User: The target is a putative pre-16S rRNA nuclease.

Target sequence: MPEAGAILPDGTVLGFDVGSRRIGVAVGTALGAGARAVAVINVHASGPDWDALDRVHKEWRPDGLVVGDPLTLDDKHQPARKRAHAFARQLRERYALPVVLIDERSSSVEAAQRFARERADGRKRRRDAEALDAMAAAVIVERWLAAPDQATLLP

Starting minibinder sequence: DEKDALKENLEERIERVESQMKVIDKEAKNVPSGDKEAKERLKNQKKQYKEAKKVFKDLLEEQ

Co-folded model of the target and the binder:
Amino acid sequence: MPEAGAILPDGTVLGFDVGSRRIGVAVGTALGAGARAVAVINVHASGPDWDALDRVHKEWRPDGLVVGDPLTLDDKHQPARKRAHAFARQLRERYALPVVLIDERSSSVEAAQRFARERADGRKRRRDAEALDAMAAAVIVERWLAAPDQATLLP
Amino acid sequence: DEKDALKENLEERIERVESQMKVIDKEAKNVPSGDKEAKERLKNQKKQYKEAKKVFKDLLEEQ
Repeated sequence: MPEAGAILPDGTVLGFDVGSRRIGVAVGTALGAGARAVAVINVHASGPDWDALDRVHKEWRPDGLVVGDPLTLDDKHQPARKRAHAFARQLRERYALPVVLIDERSSSVEAAQRFARERADGRKRRRDAEALDAMAAAVIVERWLAAPDQATLLP
Repeated sequence: DEKDALKENLEERIERVESQMKVIDKEAKNVPSGDKEAKERLKNQKKQYKEAKKVFKDLLEEQ
């Protein structure tokens, strides 16, 4: 059976915004009315900080995992797609959970818009830039919750 | 360390935004001259990316 159909719509998911040096993490469930930014994981020369990610996984006990896919026609973004896909395969191997990919081309724009609005409202301070990656992960989870049929099962 | 990692990720976001803006420019060149709705849509899309780029650049400078 395709693993994309294995993530129950009322279950808990962790979502990921994969960067070269930092990975944003968010949690979501349809029953909990949305997504919440929960962590940022460092990426070292040896790879992601799996001990830190294991703690997040243990805390939330997700039923499935959602990874942002930086779809692009530009050759400059091929490494980013390869990085996101490699991370998704590592997640599936480590946690034995369904992993899906979802288009995140505009998730960075949405995260920037939210950050700017929160700053204008006084809810984000100058040094809150560290939260941006986790906010981007929350956008990714929200998009999956809104349209799970648009996610692609990790091959 | 952590500050360098944050700066590098912000730089990566800026590069991706710039690449998407170039894709939008290429798409706009292929829009038929009579299709004003498509031209306006692409212009508005690019504006959103430009605004995101400014947010990321401001954050990078604040680091």

Advisor: The structures and binding outcomes discussed here all come from computation, and none has been measured.

User: What happens when the binder takes K3D and R13K?

Advisor: The pair is expected to reduce affinity. Binder R13, in the first helix, forms salt bridges with target D17 and D133 and a hydrogen bond with S108. K13 keeps the D133 bridge and rests against L132, but loses the other links, probably because lysine's amine cannot span as many partners as arginine's guanidinium. Position 3 has no stable contact either way, so R13K is the likelier cause, though it is not isolated. The starting design remains the running best.

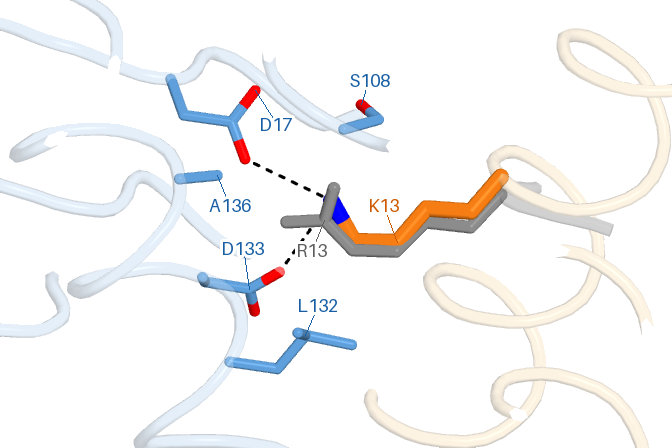
R13K is shown near target D17, S108, L132 and D133, with the old side chain gray, the new one orange and target residues blue. Here and below, any dashes link polar atoms that lie close in one sampled model; the description keeps to bonds found in a majority of the models.

User: What does N9S do?

Advisor: It is predicted to be helpful. Binder N9 hydrogen bonds to the backbone of target R21 and R22, whereas the shorter serine bonds to D133, an aspartate already engaged by binder R13. Elsewhere, binder D58 gains salt bridges with target R119 and R126, while E12 loses its bridge to target R83 and E62 its bridge to R119. A small hydroxyl may fit beside D133 better than an amide. This variant becomes the running best.

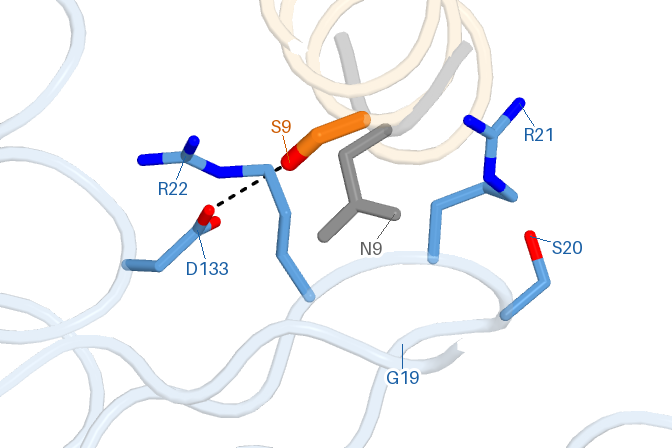
N9S is shown with target R21, R22 and D133.

User: How about L6R, S19K, Q20Y and F56Y together?

Advisor: This combination is predicted to be harmful. Binder R6 trades nonpolar contact with target A129 and E130 for a salt bridge to E130. K19 loses serine's hydrogen bond to target H77 and only grazes T72, while Y20 bonds to target E104 instead of the L71 backbone. In the second helix, Y56 adds hydrogen bonds to the backbone of target S108 and A112. Binder D58 loses its salt bridges, although E62 regains one. The new polar links apparently fail to offset the losses, but no single edit can be blamed, and none is kept.

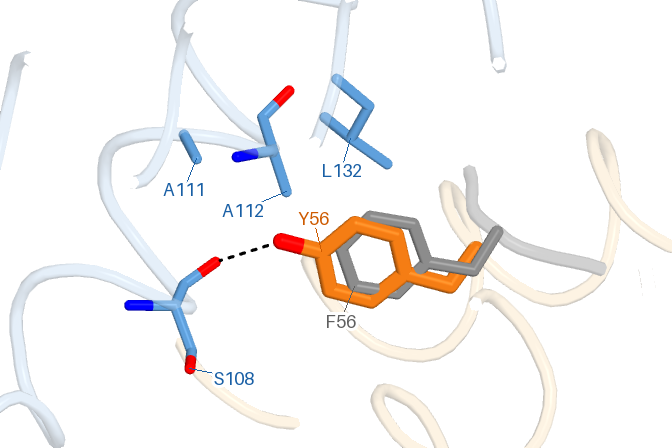
F56Y is shown with target S108, A112 and L132.

User: What about Q20E with F56M?

Advisor: Together they are expected to enhance affinity. Binder E20 still lies against target R105, where a negative charge may be welcome, and its hydrogen bond moves from the backbone of L71 to that of S106. The flexible M56 keeps phenylalanine's contact with target L132 but leaves S108 and A112. Binder E12 also recovers its salt bridge to target R83. Either edit could be responsible, and both join N9S in the running best.

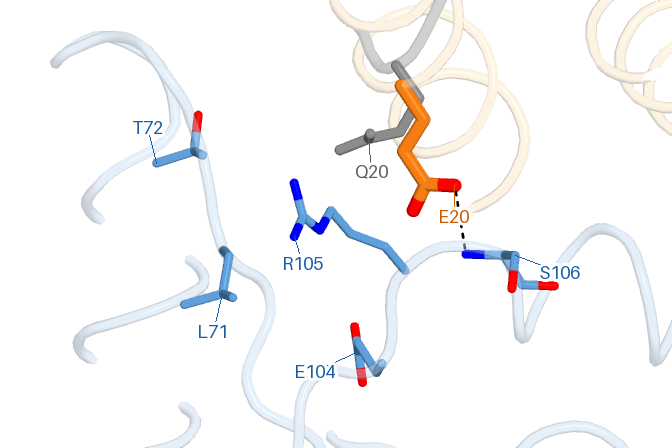
Q20E is shown with target L71, R105 and S106.

User: And Y49H by itself?

Advisor: The predicted effect is neutral. Binder Y49, in the second helix, touches target S106 and V109, and the smaller histidine ring retains only V109. That suggests the S106 contact adds little. The running best keeps its tyrosine.

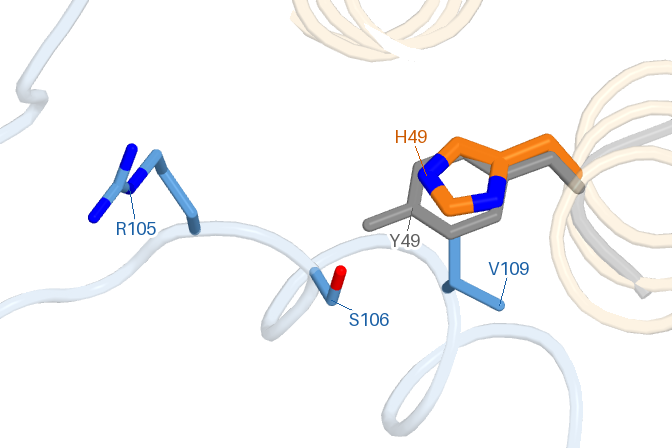
Y49H is shown with target S106 and V109.

User: How does a variant with R13L and A52I fare?

Advisor: It is expected to reduce affinity sharply. Leucine at binder position 13 still touches target S108, but cannot hydrogen bond to it or pair with D17 and D133. The bulkier I52 shifts from target V109 to A112 and Q113, and binder R16 and E20 lose their hydrogen bonds to the target backbone. Leaving those aspartates without arginine is a plausible cause, consistent with the R13K variant, though A52I may contribute. Both edits are dropped.

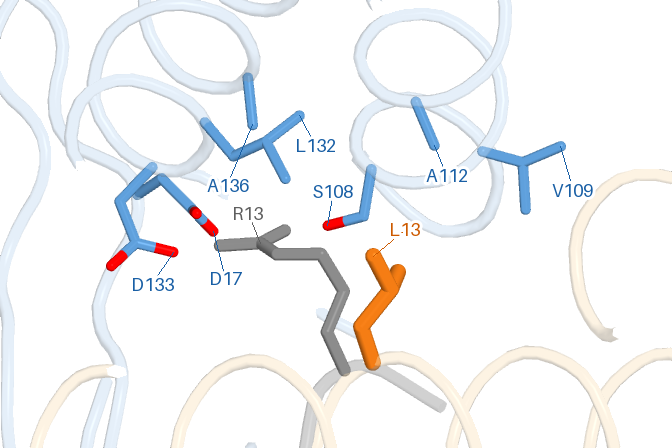
R13L is shown with target D17, S108 and D133.

User: What comes of A5D, R16K, Y49H and E51D?

Advisor: The set is predicted to be harmless, with no clear gain. Binder D5 adds a salt bridge to target R21, which alanine simply touches. K16 preserves arginine's bridges to target D17 and E104 but loses its hydrogen bond to the V18 backbone. H49 again holds V109 and releases S106, and position 51 stays off the interface. Positive charge may be the main need at position 16, although opposing effects could be cancelling. The running best is unchanged.

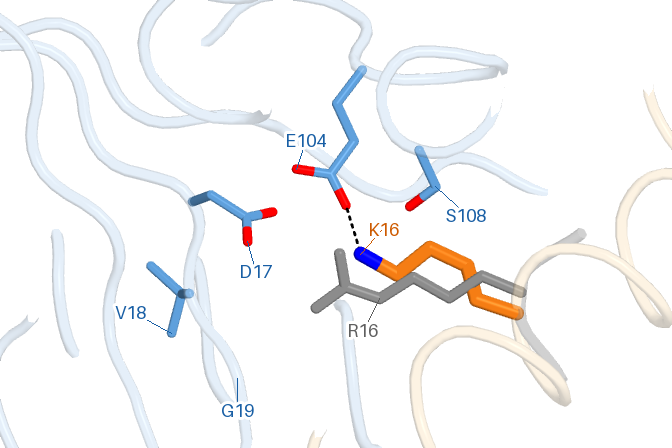
R16K is shown with target D17, V18 and E104.

User: What does L6Y do alone?

Advisor: This edit is predicted to be harmful. Binder L6 rests against target E130, and tyrosine reaches A129 as well. However, binder R13 and M56 both lose contact with target L132, and D58 loses its salt bridge to R119. The large ring may nudge the binder out of position, costing more than it adds. Leucine stays.

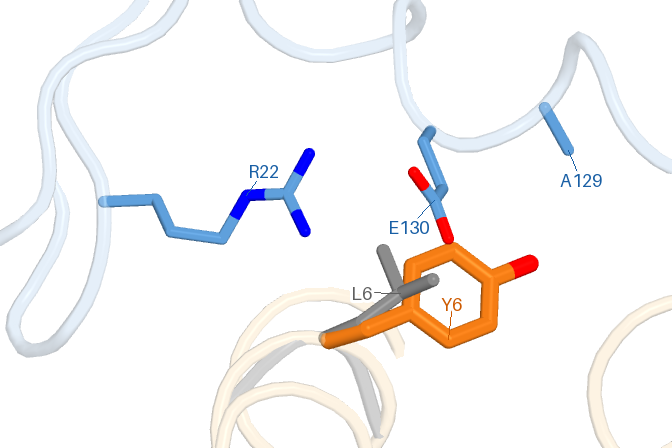
L6Y is shown with target A129 and E130.

User: And L6K together with R16K?

Advisor: Expected affinity stays about the same. Binder K6 replaces leucine's nonpolar contact with a salt bridge to target E130, and K16 again keeps D17 and E104 while releasing V18. Binder R13 and M56 lose target L132 here too, so that loss alone probably does not explain the tyrosine result. Neither edit is carried forward.

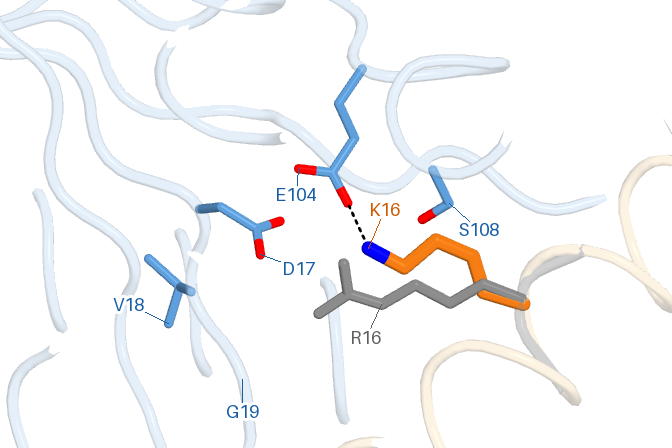
R16K is shown beside target D17, V18 and E104.

User: What happens with E8V and Y49H?

Advisor: They are predicted to make little difference. Binder V8 still touches target R21 but cannot form glutamate's salt bridge, and S9 slips away from target R22. H49 keeps V109 as before. Since Y49H is neutral alone, the bridge to R21 seems dispensable. The running best stays as it is.

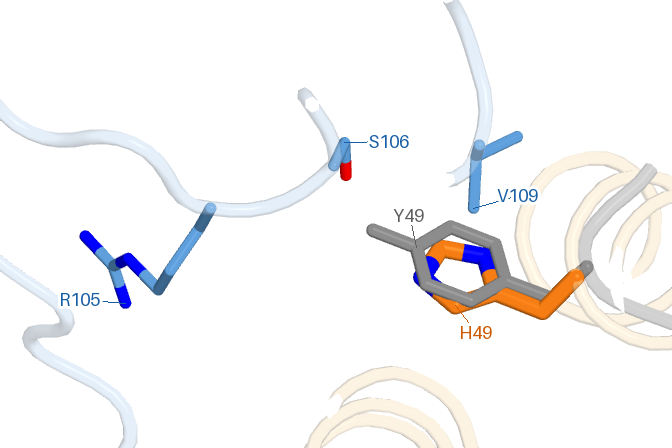
Y49H is shown beside target S106 and V109.

User: How do L6W and L10N turn out?

Advisor: A reduction in affinity is expected. Like tyrosine, binder W6 covers target A129 and E130, and binder D58 again loses its bridge to R119. The polar N10 gives up leucine's faint contact with target A129 and L132. This fits the idea that a large ring is awkward at position 6, but L10N could share the blame. Both are set aside.

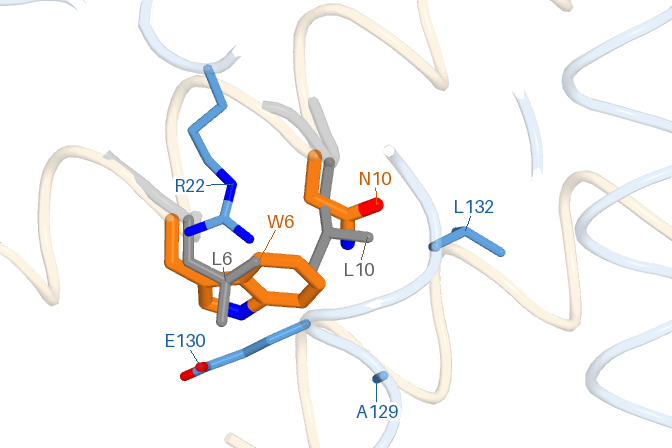
L6W and L10N are shown with target A129, E130 and L132.

User: What about D4E, E8R, E12R and E62R?

Advisor: These are predicted to be very harmful. Binder E12 sits against target G19, hydrogen bonds to both the backbone and side chain of S20, and pairs with R83. R12 loses that network and merely brushes the region. Binder R8 now puts positive charge beside target R21, while R62 loses the bridge to R126 and approaches R119 and R125. Position 4 only skims R21 either way. Repulsion and the loss of E12's bonds probably combine, though their shares are unknown. None is kept.

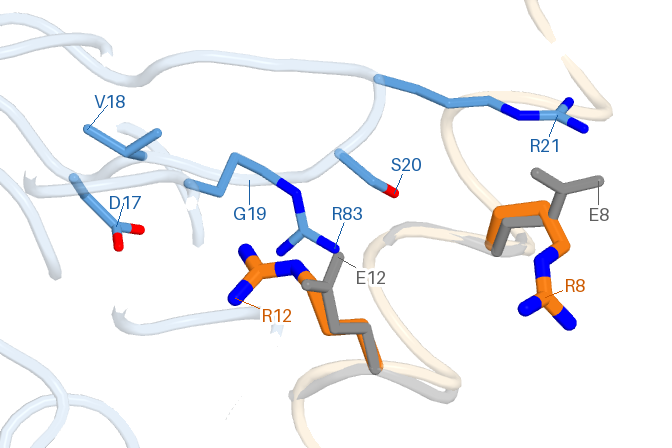
E12R and E8R are shown with target G19, S20, R21 and R83.

User: What is the outcome for Y49H, V55I, M56I and E62A?

Advisor: This variant is expected to enhance affinity. All the edits lie in the binder's second helix. I55 extends valine's contact with target A112 to A116, and I56 moves from target L132 to A112. A62 still touches target R126 without glutamate's salt bridge, and H49 retains V109. Branched hydrophobic side chains may fit snugly over the target's small alanines, although neither isoleucine is tested alone. The whole set enters the running best.

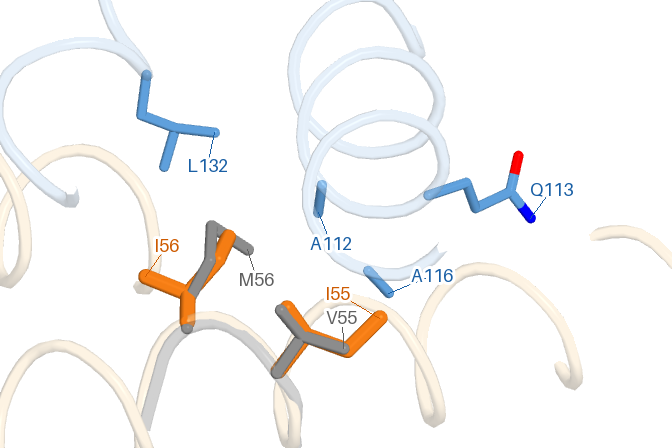
V55I and M56I are shown with target A112, A116 and L132.

User: What do S9P and E27D do?

Advisor: A large loss of affinity is predicted. Binder P9 still touches target R22 but has no hydroxyl for D133. Proline also lacks the backbone NH that a helix needs, and the surrounding contacts shift: binder A5 leaves target R21, and E12 leaves G19 and swaps R83 for R22. Binder D27 settles against target L73, whereas glutamate only grazes R105. Proline is the likelier cause, though it is not isolated. The running best keeps S9 and E27.

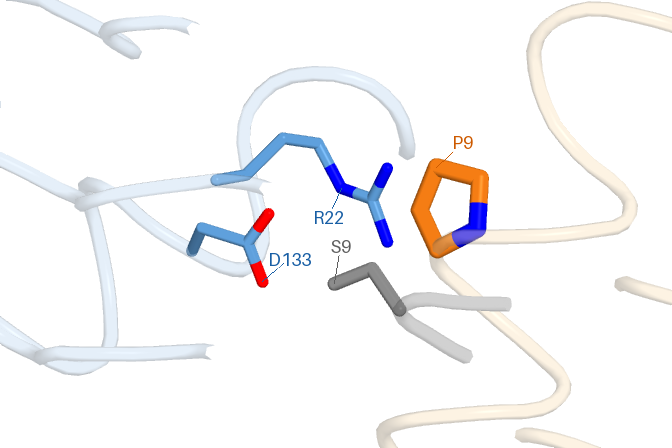
S9P is shown with target R22 and D133.

User: What about D4Q?

Advisor: It is predicted to be harmless but brings no benefit. Binder position 4 lies at the fringe of the interface, and aspartate and glutamine alike make only glancing contact with target R21. The edit is not adopted.

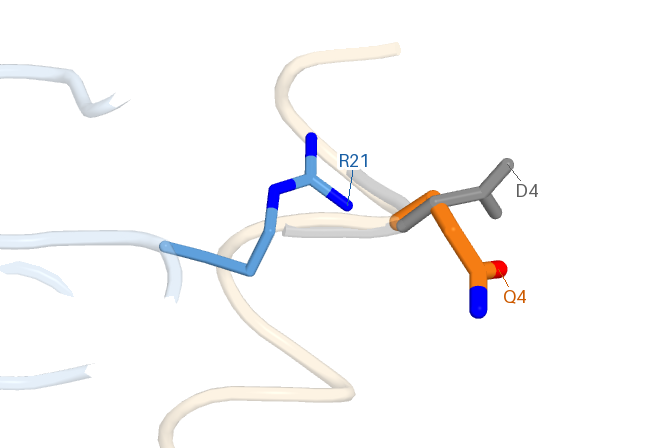
D4Q is shown with target R21.

User: And D4N?

Advisor: No real change in affinity is expected. Asparagine removes the charge while keeping a similar shape, and contact with target R21 remains marginal. Charge at this binder position appears unimportant, and the running best retains D4.

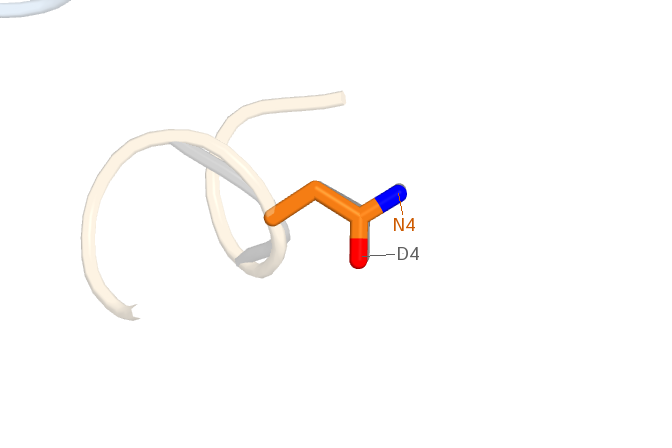
D4N is shown with no target residue close enough to be drawn.

User: What does A5N do?

Advisor: Its predicted effect is neutral. Binder N5 leans against target R21 just as alanine does, and its amide finds no hydrogen bond with the target. The running best keeps A5.

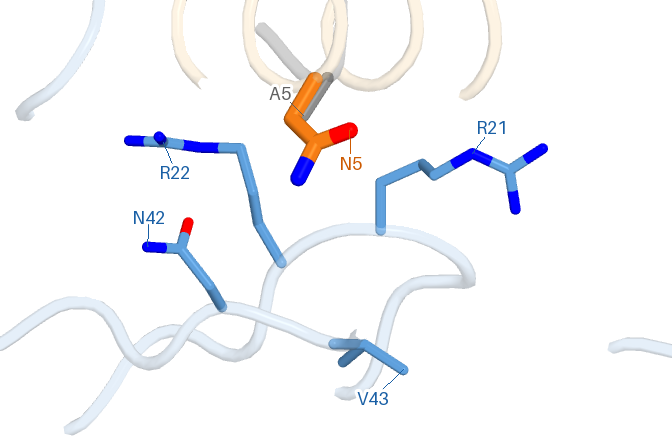
A5N is shown with target R21, R22 and N42.

User: Which design is best overall, and what does this target want from a binder?

Advisor: The best design carries N9S, Q20E, Y49H, V55I, F56I and E62A relative to the start. It is predicted to bind far better, with a confidently modelled interface.

Its sequence is: DEKDALKESLEERIERVESEMKVIDKEAKNVPSGDKEAKERLKNQKKQHKEAKKIIKDLLEAQ

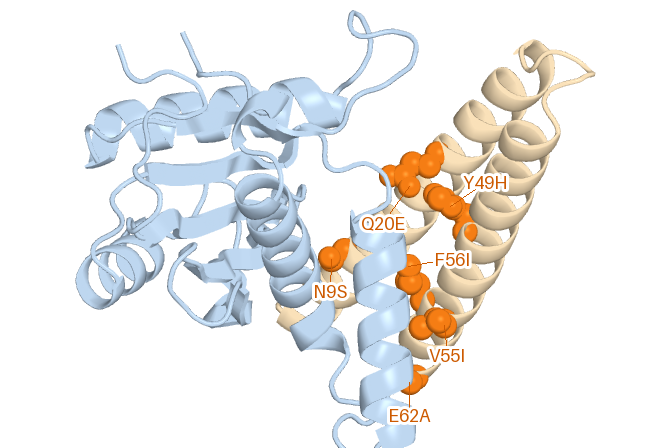
The whole final complex is shown with the target pale blue, the binder pale orange and side chains that differ from the start as orange spheres.

The predictions favor a polar network along the binder's first helix: serine at 9 for target D133, glutamate at 12 for S20 and R83, and arginine at 13 for D17, D133 and S108. Position 16 suits arginine or lysine beside target D17 and E104, and glutamate at 20 fits beside R105 and S106.

Along the second helix, they favor compact hydrophobic side chains: alanine at 52 against target V109, isoleucines at 55 and 56 over the A112 and A116 patch, and leucine at 59 against F115 and A129. Binder D58 supplies negative charge for target R119 and R126. Binder positions 4, 5 and 49 tolerate the alternatives tried.

The predictions argue against large rings at binder position 6, proline at 9, replacing R13, and positive charges facing the target's arginines from 8, 12 and 62. Much of that evidence comes from combined edits, so it is firmer for the patterns than for any one residue.